User: How does this nanobody sit on its target, the Clostridium botulinum UPF0246 protein CLL_A2361?

Target: MLVVISPAKTLDFNNINETLPMTNPKFLKEAKILVEELKNYDSYSLGKLMKTSDKLSLLNKNRFDIWNESFDNSRQCLIAFKGEVFKGMDVGSFNIEDLFYTNDHLRILSGLYGVLNPFDGVNPYRLEMGTKLSFNNYKNLYDYWKDKLKYKLIEDIKSTGNNTLVNLASYEYFKSIEGIDILDTSINIVTPIFKEYRNGKYKIVTMKAKKARGLMVSFIMKNKINNIEDLKKFDLEGYLYNEDLSNNNNLVFTLEN

Starting nanobody: EVQLVESGGGLVQAGGSLRLSCAASGFTFSDSAFGWYRQAPGKQRVVVASITKSGSTAYPDSVKGRFTISRDNAKNTVYLQMNSLKPEDTAVYYCAKIGERYLPEDFHWGQGTQVTVSS

Expert: All structures and outcomes here are computed, not measured. Numbering runs sequentially along each chain, and residues are the binder's unless marked as the target's.

Framework residues Y37, V47, P60 and D61 follow the target's T19–N24 loop, with a backbone hydrogen bond joining D61 to target M22. In CDR2, S50, T52 and A58 surround F100 on a target helix. In CDR3, Y102 spans loop and helix, meeting target T19, L20, I96 and L99.

User: What does D31→S/R101→N/L103→D do?

Expert: It brings a large predicted loss, so the start remains the incumbent, the best design so far. None of the original residues holds a steady contact, and the mutant cannot be placed reliably, leaving the cause unclear.

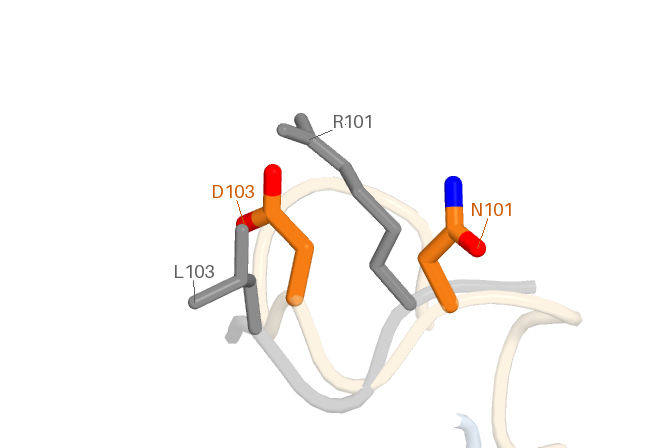
R101→N/L103→D, with old side chains gray and new ones orange; target residues, blue in close-ups, are too distant to appear here. Dashes in these pictures mark polar contacts in a single prediction; some don't hold up in repeat predictions, and the text doesn't count them.

User: And D31→S/S50→M?

Expert: This design outperforms the start in silico and becomes the incumbent. S50 meets only target F100, whereas methionine also reaches target P21 and I96, plausibly filling a hydrophobic gap between loop and helix. Y37 and D61 gain hydrogen bonds to the loop. Position 31 still has no lasting contact.

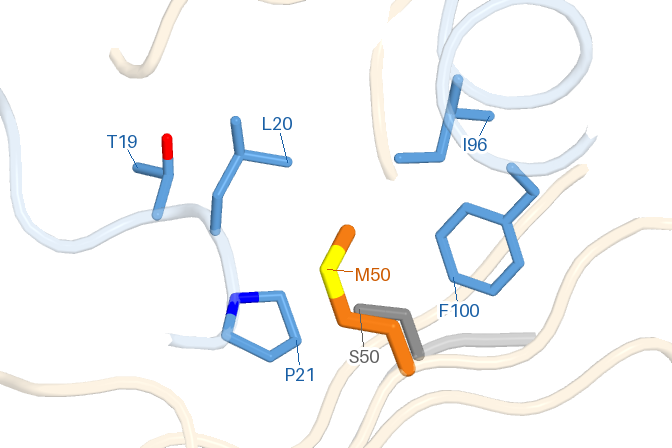
S50→M among target P21, I96 and F100.

User: What about S54→V/E100→D?

Expert: The pair is predicted to be harmless but no improvement, so it is not kept. Both positions only graze the target, 54 near its E97 and 100 near its N95.

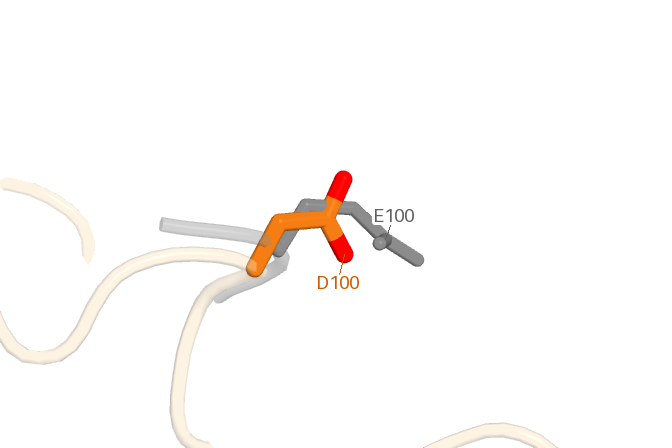
E100→D, with no target residue close enough to draw.

User: How does M50→S/A58→K/E105→R fare?

Expert: About level in silico, and the incumbent stays. Serine gives up target P21 and I96, while K58 adds a salt bridge to target D104, which may compensate. Position 105 has no steady contact either way.

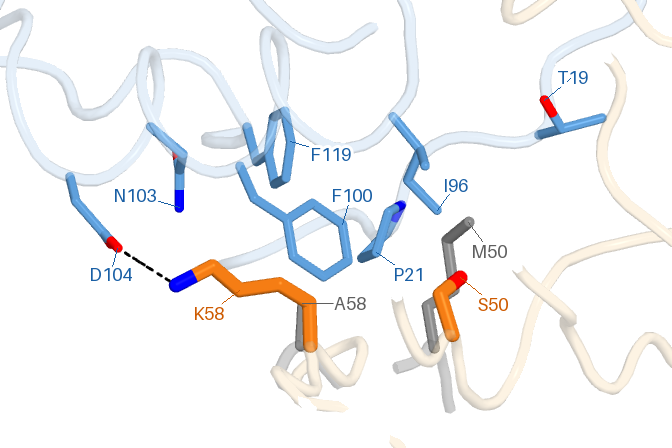
M50→S/A58→K beside target P21, I96, F100 and D104.

User: And T52→N/Y102→I/F107→N?

Expert: Predicted affinity hardly moves, so nothing carries forward. N52 gains a hydrogen bond to target E97, while N107 largely withdraws from target T19. I102 loses tyrosine's hydrogen bonds but keeps its packing partners, suggesting that an aliphatic side chain can serve here.

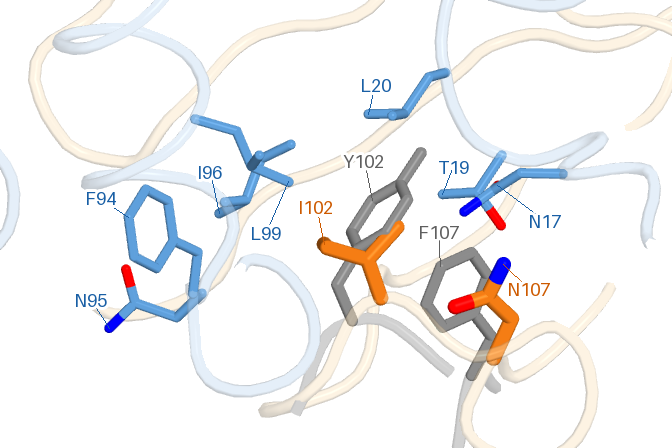
Y102→I/F107→N near target T19, L20, I96 and L99.

User: What happens with Y59→M/P104→E?

Expert: It is predicted to be neutral, leaving the incumbent in place. Position 59 stays marginal, and glutamate rests against target T19 as proline does. Y102 loses hydrogen bonds to the target's backbone but gains one through its own.

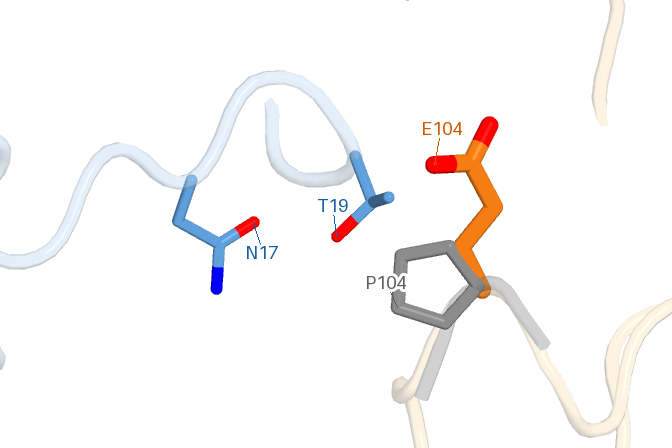
P104→E beside target N17 and T19.

User: And K53→S/E100→Y?

Expert: This design underperforms in silico and is dropped. Serine hydrogen-bonds to target E97 but gives up lysine's packing and positive charge beside that acid, a possible cost. Y100 only skims the surface, and Y102 loses its hydrogen bonds to the target's backbone.

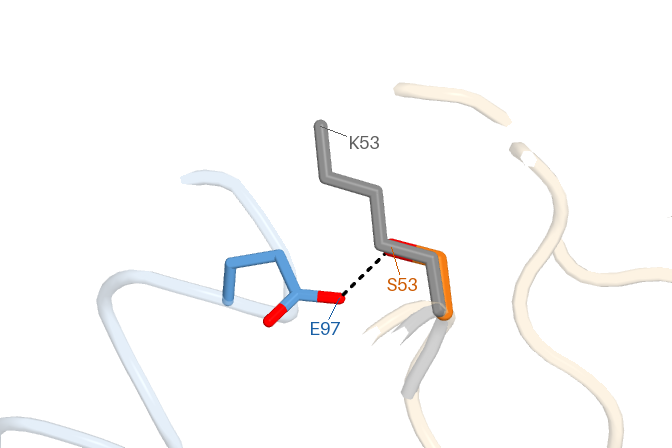
K53→S beside target E97.

User: What of S54→R/T57→V/A58→G?

Expert: It roughly ties in silico and is not adopted. Arginine reaches target E97 but also approaches the like-charged target K224. Glycine loses most of alanine's contact with target F100, and position 57 stays peripheral. Gains and costs may cancel.

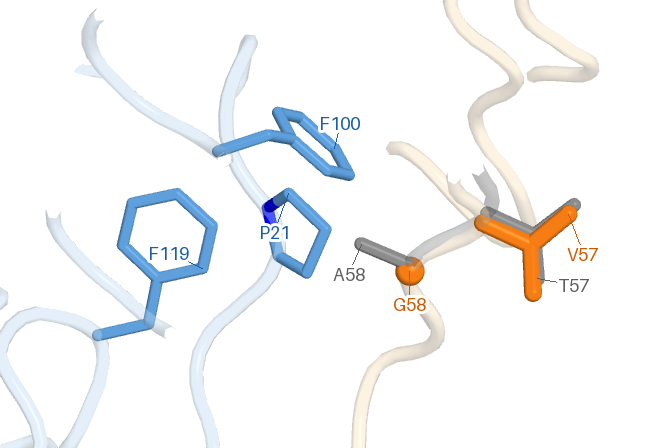
T57→V/A58→G near target P21, F100 and F119.

User: And T52→S/S56→W?

Expert: The pair is expected to reduce affinity, so the incumbent holds. S52 trades packing against target E97 for a hydrogen bond, while tryptophan extends a glancing contact into packing with target F100 and Y101. The contacts do not clearly explain the loss.

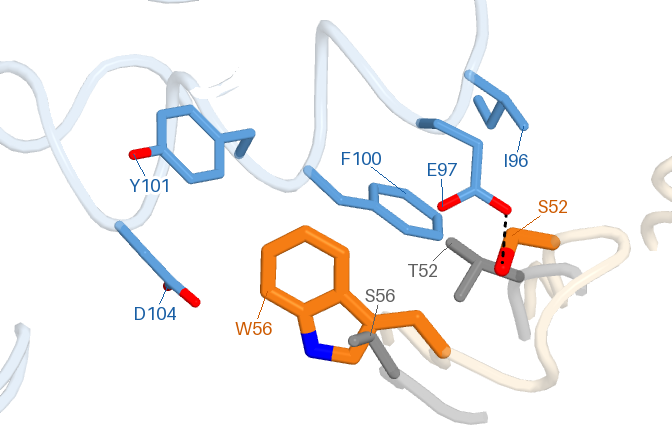
T52→S/S56→W with target E97, F100 and Y101.

User: How about M50→S/S54→V?

Expert: A predicted loss, and M50 stays. Serine loses target P21 and scarcely reaches target I96 and F100, while V54 has no steady contact. Since S54→V is tolerated in an earlier design, the likelier cause is removing methionine, this time without K58's salt bridge.

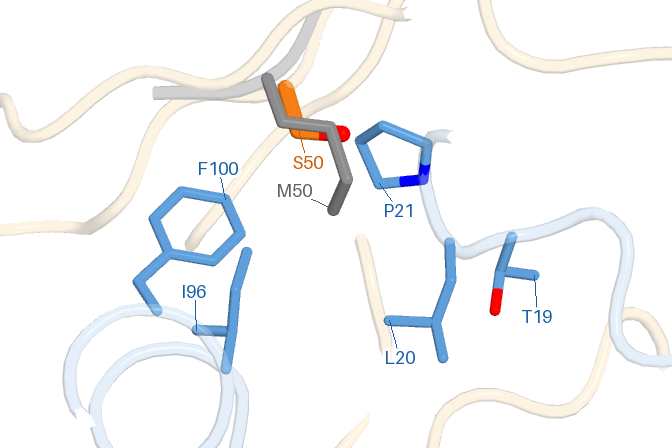
M50→S among target P21, I96 and F100.

User: And T57→I/Y102→V?

Expert: A predicted gain makes this the incumbent. Valine keeps the hydrophobic contacts with target L20, I96 and L99, and a bond from its backbone to target T19 replaces tyrosine's hydrogen bonds. I57 only brushes target F100. A compact residue may fit 102 better, though neither mutation is tested alone.

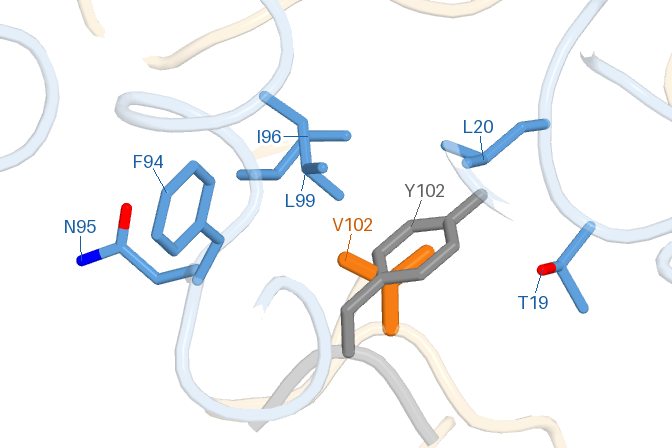
Y102→V beside target T19, L20, I96 and L99.

User: What does S56→L/A58→D/P104→A do?

Expert: It is expected to enhance affinity, and all three mutations carry forward. L56 keeps contact with target F100, and D58 adds target F119 to alanine's partners. A104 leaves target T19, while neighboring L103 settles against target L20, perhaps because removing proline lets CDR3 adjust. K53 loosens its hold on target E97. The credit belongs to the combination.

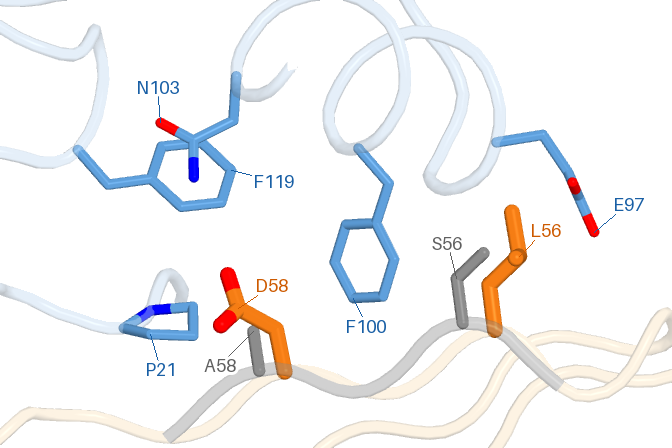
S56→L/A58→D near target P21, F100 and F119.

User: And S54→G/D58→P?

Expert: This design underperforms the new incumbent by a wide margin in silico. Glycine loses serine's hydrogen bond to target E97, and proline loses the contacts with target P21, F100 and F119. The binder shifts, possibly because proline distorts the strand.

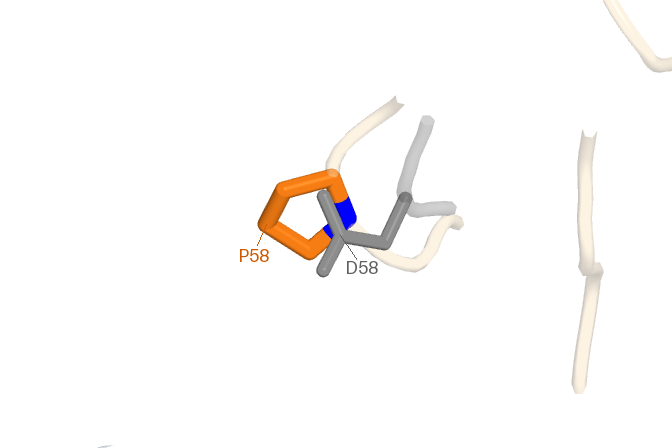
D58→P, with the old binder laid onto the new pose and no target residue close enough to draw.

User: What about D58→A/L103→K?

Expert: It is predicted to be harmful and is discarded. Alanine keeps aspartate's packing partners, but lysine abandons leucine's contacts with target L20, I79 and V91. That nonpolar patch probably disfavors a charged side chain.

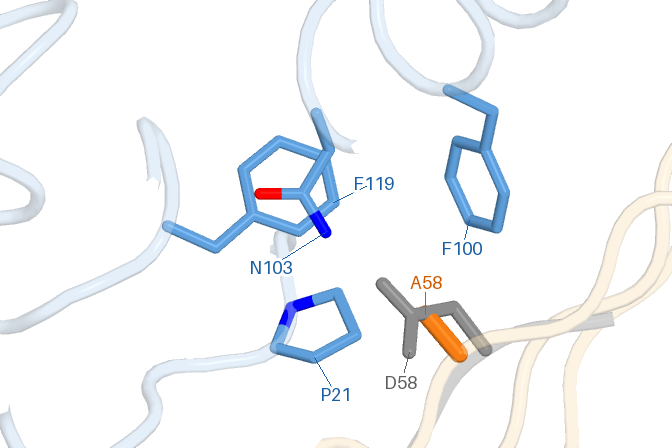
D58→A beside target P21, F100 and F119.

User: And M50→W/S54→H/L103→I?

Expert: The incumbent outperforms it in silico. Tryptophan reaches more of the target than methionine, even hydrogen-bonding to its T19 backbone. However, H54 loses the bond to target E97, and I103 leaves leucine's patch. Those losses may outweigh the new contacts, or tryptophan may crowd the site.

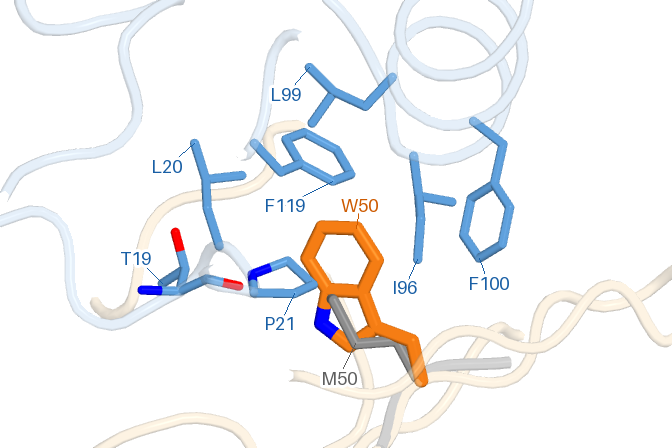
M50→W among target T19, L20, P21, I96, L99, F100 and F119.

User: How does K53→F/S54→K/L103→Y compare?

Expert: The predicted loss is large, so the incumbent stands. F53 and K54 lie against target E97 without serine's hydrogen bond. Y103 meets target G92 instead of leucine's patch, suggesting that the ring fits poorly there.

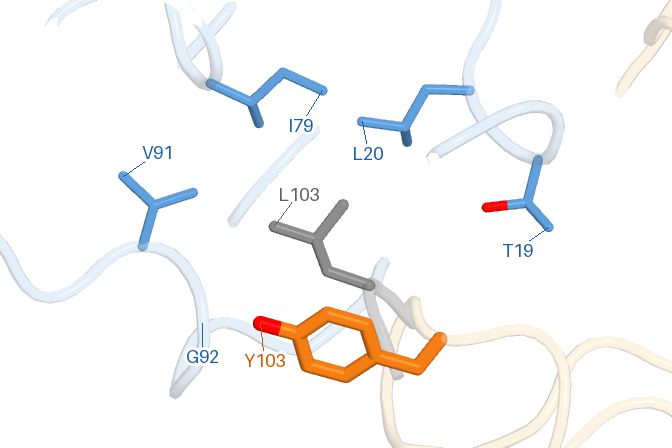
L103→Y near target L20, I79, V91 and G92.

User: And A33→I/V102→I/E105→S?

Expert: It is expected to reduce affinity sharply and is not kept. I33 presses closer to target I96, I102 gains target T19 but loses target N95 and L99, and S105 lets go of target T19. Isoleucine is tolerated at 102 in an earlier design, so the combined bulk around target I96 may be the problem.

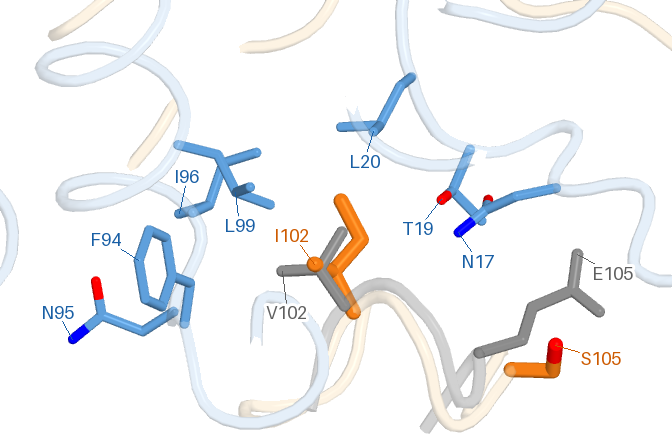
V102→I/E105→S beside target T19, N95, I96 and L99.

User: Which design is best overall?

Expert: The one carrying D31→S/S50→M/S56→L/T57→I/A58→D/Y102→V/P104→A. It far outperforms the start in silico, with a confidently modelled interface.

Final nanobody: EVQLVESGGGLVQAGGSLRLSCAASGFTFSSSAFGWYRQAPGKQRVVVAMITKSGLIDYPDSVKGRFTISRDNAKNTVYLQMNSLKPEDTAVYYCAKIGERVLAEDFHWGQGTQVTVSS

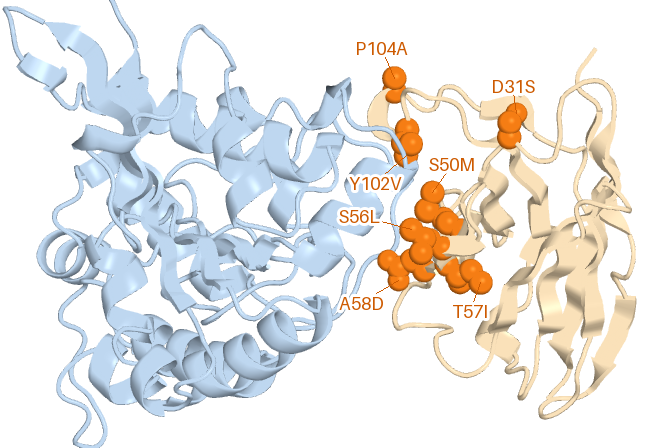
The final complex, with the target pale blue, the binder pale orange and side chains that differ from the start as orange spheres.

User: What does this target want from a binder?

Expert: The predictions favor well-fitted nonpolar side chains across the target's T19–P21 loop and I96–F100 helix, though individual roles are inferred from grouped mutations. Flexible M50 bridges the two, compact V102 meets target I96 and L99, and L103 covers target L20, I79 and V91. T52, L56 and D58 surround target F100, while Y37, V47, P60 and D61 hold the loop. Beside target E97, the favored design uses the small hydrogen-bond donors T52 and S54.

The predictions argue against proline at 58, replacing L103, shrinking M50 without compensation, adding bulk at 33 and 102 together, and replacing S54 once it bonds to target E97. Extra contact alone is not enough: designs with tryptophan at 50 or 56 reach more of the target from those positions, yet the predictions favor medium-sized side chains there.